# Fitting a minibinder to a Pseudomonas HEPN AbiU2-like protein

This site on a HEPN AbiU2-like domain-containing protein from Pseudomonas mixes hydrophobic side chains with amides, carboxylates and a histidine, spread over helices and a loop. The chemical problem is to cover the oily parts without stranding polar groups away from water.

The target sequence, which may be one domain of the protein: MTNINSQIEALAFFTSINTRLGGIALSYLATLEKISEVSSTNWSNNELDRYELKQRMKEVGSATYQFYESLHENSIMALSKAIEDITIELKRYVKFKFDPIKNNHDVIYLKDLQIIRALANIIKHNVSQLERNTSESAKFLVDECSMENDRELSTFIHKRHESFNIPELIPKVYLAMLDLVKKALRVNHPLLDLGYNEAFNLIYIQLLPEVLNITRPYK

The starting minibinder, 66 residues long: DYDIDRAKKIAKSVLRFLAILFPDNKEYKKEAKELEKMADKLKTKDDFPELLEILAEILEKYRKER

The binder meets the site with its helices 1 and 3. They face a helical stretch of the target from I4 to N18, the region around target H189 and P190, and another helical stretch from target E198 to Q206. None of these binders has been made or tested, so every structure and outcome is a computed prediction. Each variant is built from and compared with the baseline, the best design so far.

## 1. L52K

When L52K is modeled, the complex with the target is strongly destabilized. Binder L52, in helix 3, rests against target Q7 and makes a backbone hydrogen bond with target H189. The lysine variant cannot be placed reliably, so its contacts are unknown. A likely explanation is the cost of partly burying a charge where a hydrocarbon sat. The baseline keeps leucine.

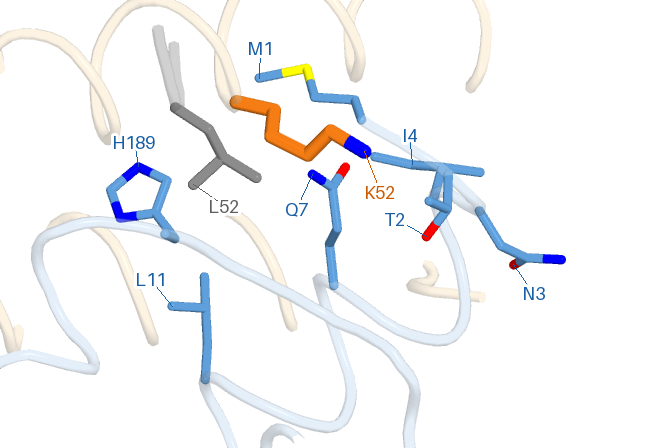
L52K laid onto the earlier design's pose near target Q7, L11 and H189, with the old side chain gray, the new one orange and target residues blue. The close-ups each come from a single predicted structure, whose polar contacts are dashed; the text follows the consensus of the predictions, so the two can differ.

## 2. A56R

Compared with the baseline, A56R produces looser predicted binding. The helix 3 alanine touches target H189 and P190, and so does the arginine, so the contacts alone do not explain the loss. A long, charged side chain may be awkward where a methyl group already reaches the target. Alanine stays.

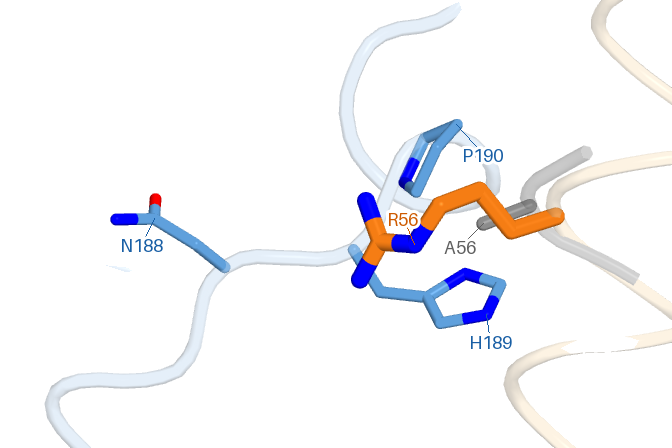
A56R beside target N188, H189 and P190.

## 3. Y2A

With Y2A, predicted affinity for the target is about maintained. Binder Y2, at the start of helix 1, lies against target I8 and E9 and hydrogen-bonds to the latter. Alanine makes no lasting contact, which suggests that these interactions are worth little here, perhaps because water solvates the glutamate just as well. The mutation is not carried forward.

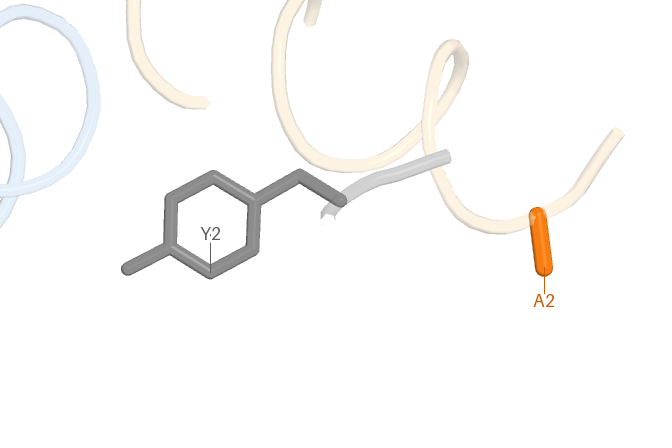
Y2A with the old binder laid onto the new pose and no target residue near enough to draw.

## 4. R63Y

Modeling R63Y gives a much less stable complex. Binder R63, late in helix 3, forms a salt bridge with target E198 and a hydrogen bond to the backbone of target P190. No dependable arrangement emerges with tyrosine. Its rigid, neutral ring presumably cannot replace a flexible cation that serves both a carboxylate and a carbonyl. Arginine is retained.

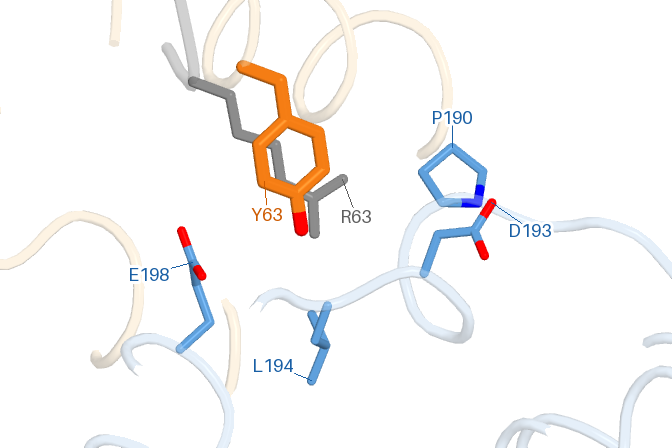
R63Y near target P190, D193, L194 and E198.

## 5. L52F

L52F in the binder produces tighter predicted binding than the baseline. Phenylalanine preserves the contact with target Q7 and the backbone hydrogen bond with target H189, and now also nestles against target L11, V187 and H189. Binder F48, one helical turn away, picks up target Q7 and L11.

The ring seems to fill space between the target's helix and loop that leucine leaves open. Read alongside L52K, this points to a position that prefers nonpolar bulk. L52F joins the baseline.

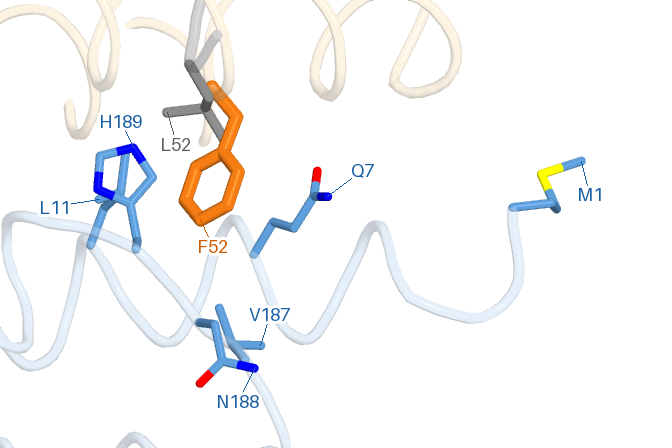
L52F among target Q7, L11, V187 and H189.

## 6. Y2T

With Y2T, computed affinity worsens. In this baseline, binder Y2 touches target N5 and E9 and hydrogen-bonds to E9. Threonine holds on to neither, and a distant salt bridge from binder R66 to target E198 also disappears.

Alanine gave up the tyrosine's contacts at no clear cost, so their loss is an incomplete explanation. The changed baseline or threonine's poorer fit to a helix may matter. Tyrosine stays.

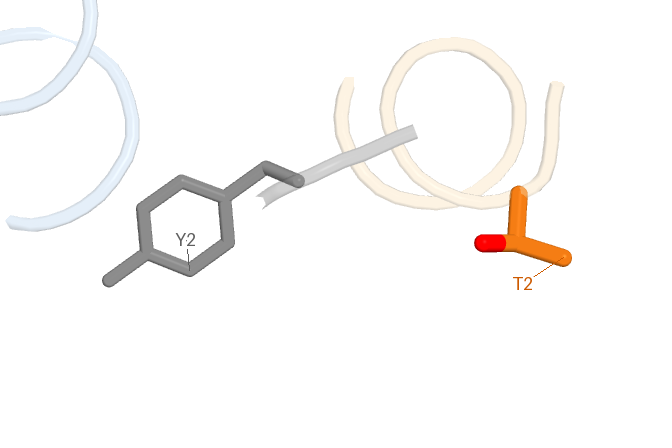
Y2T with the old binder laid onto the new pose and no target residue within drawing range.

## 7. L55F

When L55F is modeled, the complex is stabilized. In helix 3, leucine touches target H189, whereas phenylalanine meets target L11, which binder F48 and F52 also contact. Gathering aromatic rings around that leucine plausibly shields it better from water.

The gain comes despite losses elsewhere: binder Y2 loses its hydrogen bond to target E9, binder A7 eases off target I8, and binder L18 leaves target L191. L55F is carried forward with L52F.

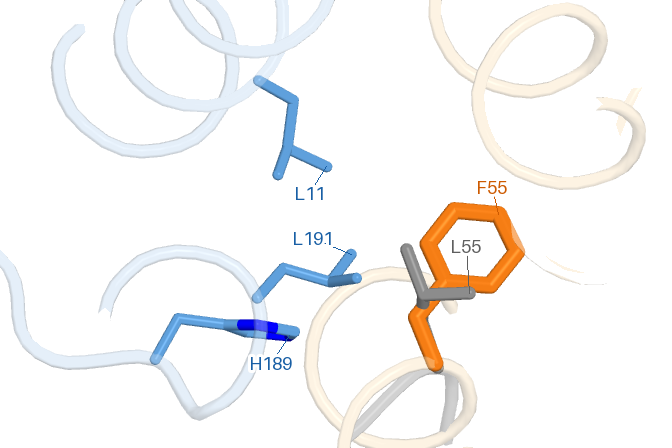
L55F with target L11, H189 and L191.

## 8. L21I

Against the new baseline, L21I produces looser predicted binding. Binder L21, in helix 1, reaches target E198 and L202, while isoleucine reaches only L202. The side chains are isomers, so shape is the likely cause: branching nearer the backbone changes which surface the residue can cover. Leucine remains.

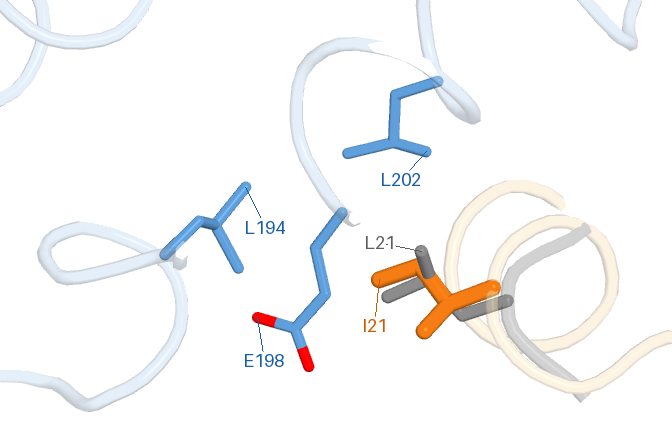
L21I facing target L194, E198 and L202.

## 9. R16K

After R16K, expected affinity is essentially unchanged. The helix 1 arginine hydrogen-bonds to target Q206, while lysine keeps the positive charge but finds no persistent partner on the target. That hydrogen bond apparently contributes little, as is common when water can substitute. The baseline keeps arginine.

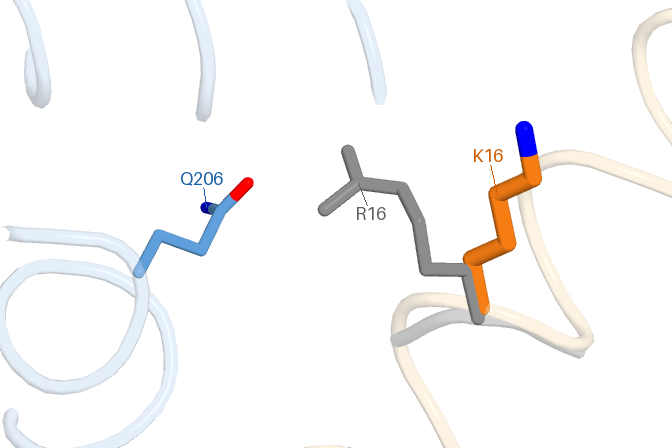
R16K next to target Q206.

## 10. E60F

Modeling E60F destabilizes the complex. Both glutamate and phenylalanine touch target P190 from helix 3, so the ring finds no new partner. Binder A7 regains target I8, but binder A56 loses its backbone hydrogen bond with target H189. The extra bulk may disturb the close fit one turn away. The mutation is dropped.

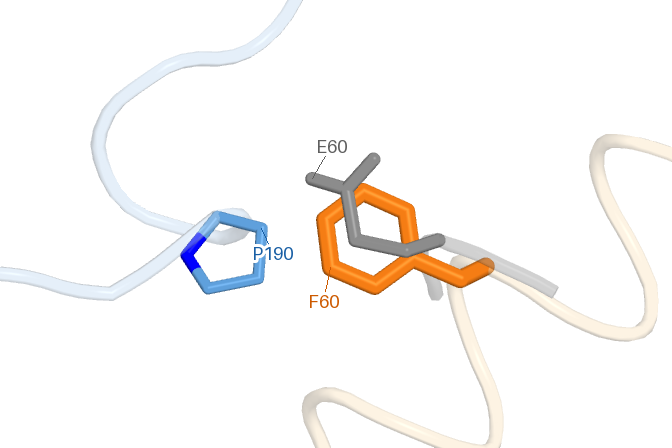
E60F beside target P190.

## 11. A56H

A56H produces far looser predicted binding than the baseline. Binder A56 sits against target H189 and P190, with a backbone hydrogen bond to H189. Histidine retains only the proline contact, and binder F17 parts from target L202.

New contacts from binder A7, L18 and P23 to target I8, L191 and I205, respectively, do not compensate. Such scattered changes suggest that the ring shifts the whole binder. Alanine is kept.

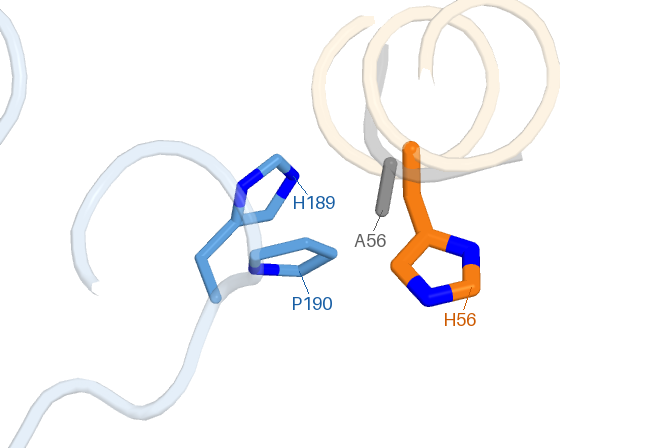
A56H with target H189 and P190.

## 12. A7G

With A7G, predicted affinity declines. The helix 1 alanine only grazes target I8, and glycine has no sustained contact. Binder K45 also loses its hold on target I8. Since the direct contact is so light, the cost may come from glycine's flexibility, which tends to weaken helices. The baseline is unchanged.

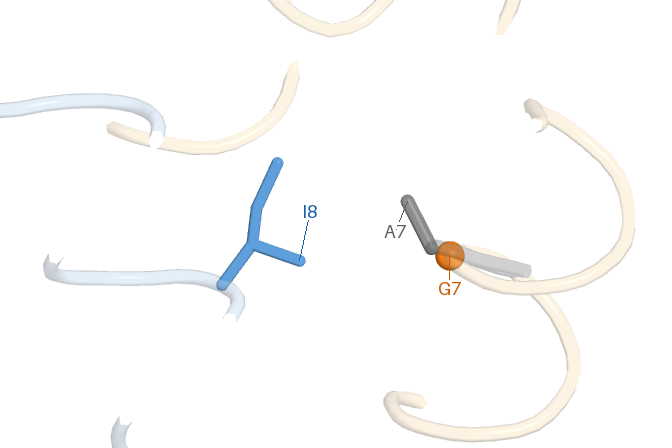
A7G near target I8.

## 13. F48W

When F48W is modeled, the stability of the complex is largely unaffected. Binder F48, in helix 3, covers target Q7, I8 and L11. Tryptophan keeps Q7 and I8 but misses L11, and its broader face may offset that loss. With no clear gain, phenylalanine stays.

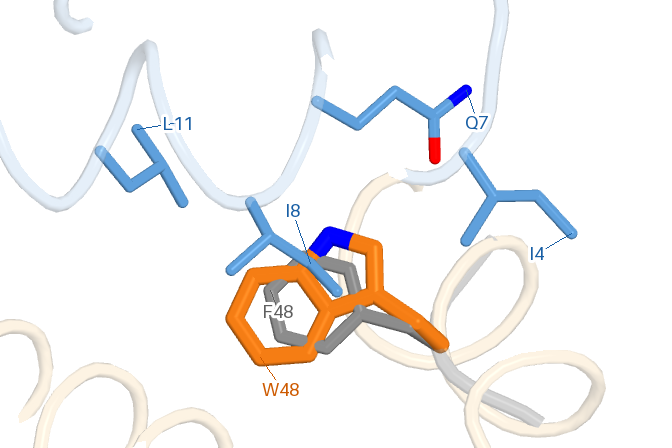
F48W among target I4, Q7, I8 and L11.

## 14. A56L

Relative to the baseline, A56L produces much looser computed binding. Alanine's close approach to target H189 and P190 gives way to a complex too uncertain to interpret. Arginine, histidine and leucine differ widely in chemistry, yet all are larger than alanine and all fare worse. Lack of room is the simplest inference, and alanine remains.

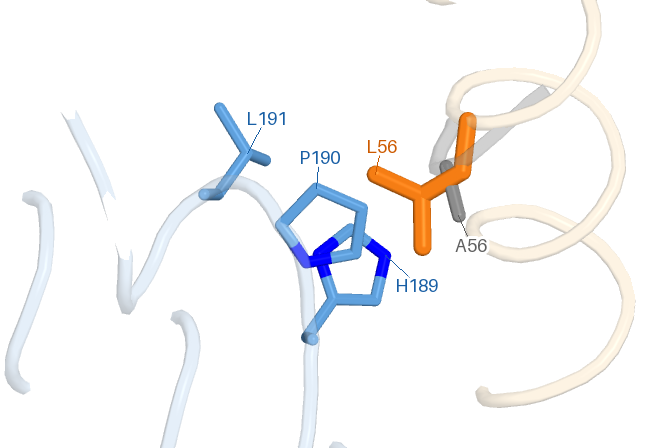
A56L laid onto the earlier design's pose beside target H189, P190 and L191.

## 15. I10Y

With I10Y, modeled affinity worsens. Binder I10, in helix 1, lies on target L11 and A12, and tyrosine keeps both while adding target T15. Binder A7 and V14 gain target I8 and L191, respectively, binder K45 trades target I8 for I4, and binder I20 loses target Q206.

These contacts give no clear reason for the decline, though the larger, more polar residue may seat the helix less well. Isoleucine is retained.

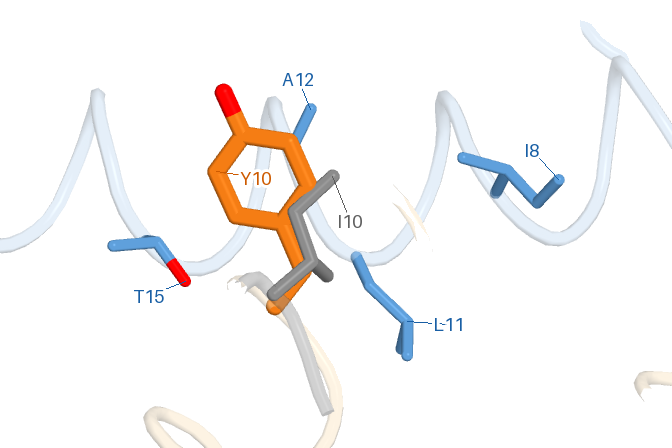
I10Y against target I8, L11, A12 and T15.

## 16. F17Q

When F17Q is modeled, the complex is greatly destabilized. Binder F17, in helix 1, spans target F14, T15, N18 and L202. Glutamine still touches T15 and N18 and adds hydrogen bonding to the threonine's side chain and backbone, but it gives up the hydrophobic F14 and L202. Binder V14 and L18 now contact target F14, while binder F48 loses target Q7, I8 and L11.

The new hydrogen bonding seems a poor exchange for a ring that bridges both helical stretches of the site. Phenylalanine stays.

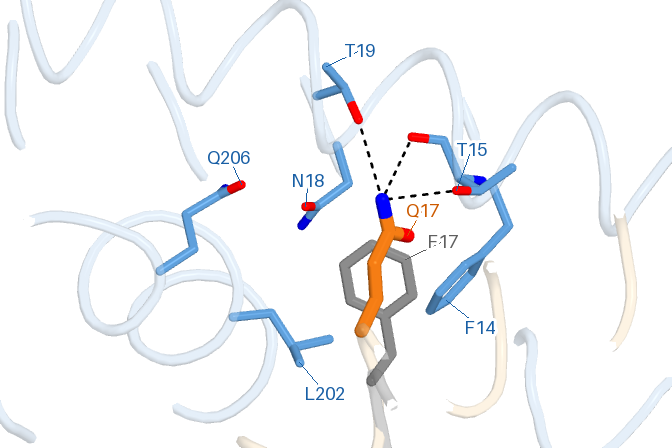
F17Q surrounded by target F14, T15, N18 and L202.

## What this target wants from a binder

The best design overall is L52F/L55F, which has a confidently modeled interface and is predicted to bind far better than the start.

Its sequence: DYDIDRAKKIAKSVLRFLAILFPDNKEYKKEAKELEKMADKLKTKDDFPELFEIFAEILEKYRKER

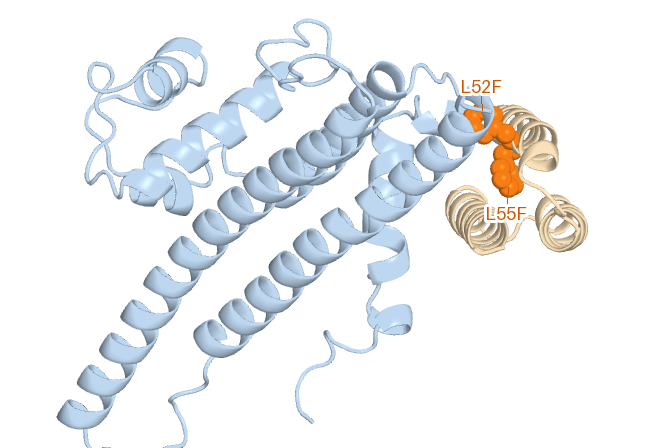
The whole final complex, with the target pale blue, the binder pale orange and the L52F/L55F side chains as orange spheres.

The predictions favor hydrophobic cover around target L11. Phenylalanines at binder positions 52 and 55 each improve on leucine, and position 48 accepts phenylalanine or tryptophan. On binder helix 1, they favor F17 reaching target F14 and L202, isoleucine over tyrosine at position 10, and leucine over isoleucine at position 21.

Beside target H189 and P190, the preferred residue at binder position 56 is the small alanine. Arginine is favored at position 63, where it pairs with target E198. The hydrogen bonds from binder Y2 and R16 appear more dispensable, although threonine at position 2 is disfavored.

The models argue against lysine at binder position 52, bulk at 56, a polar amide at 17 and glycine at 7. They also discourage adding rings indiscriminately, as positions 10, 60 and 63 show. Aromatic side chains appear to help where they have room and reach additional hydrophobic surface on the target.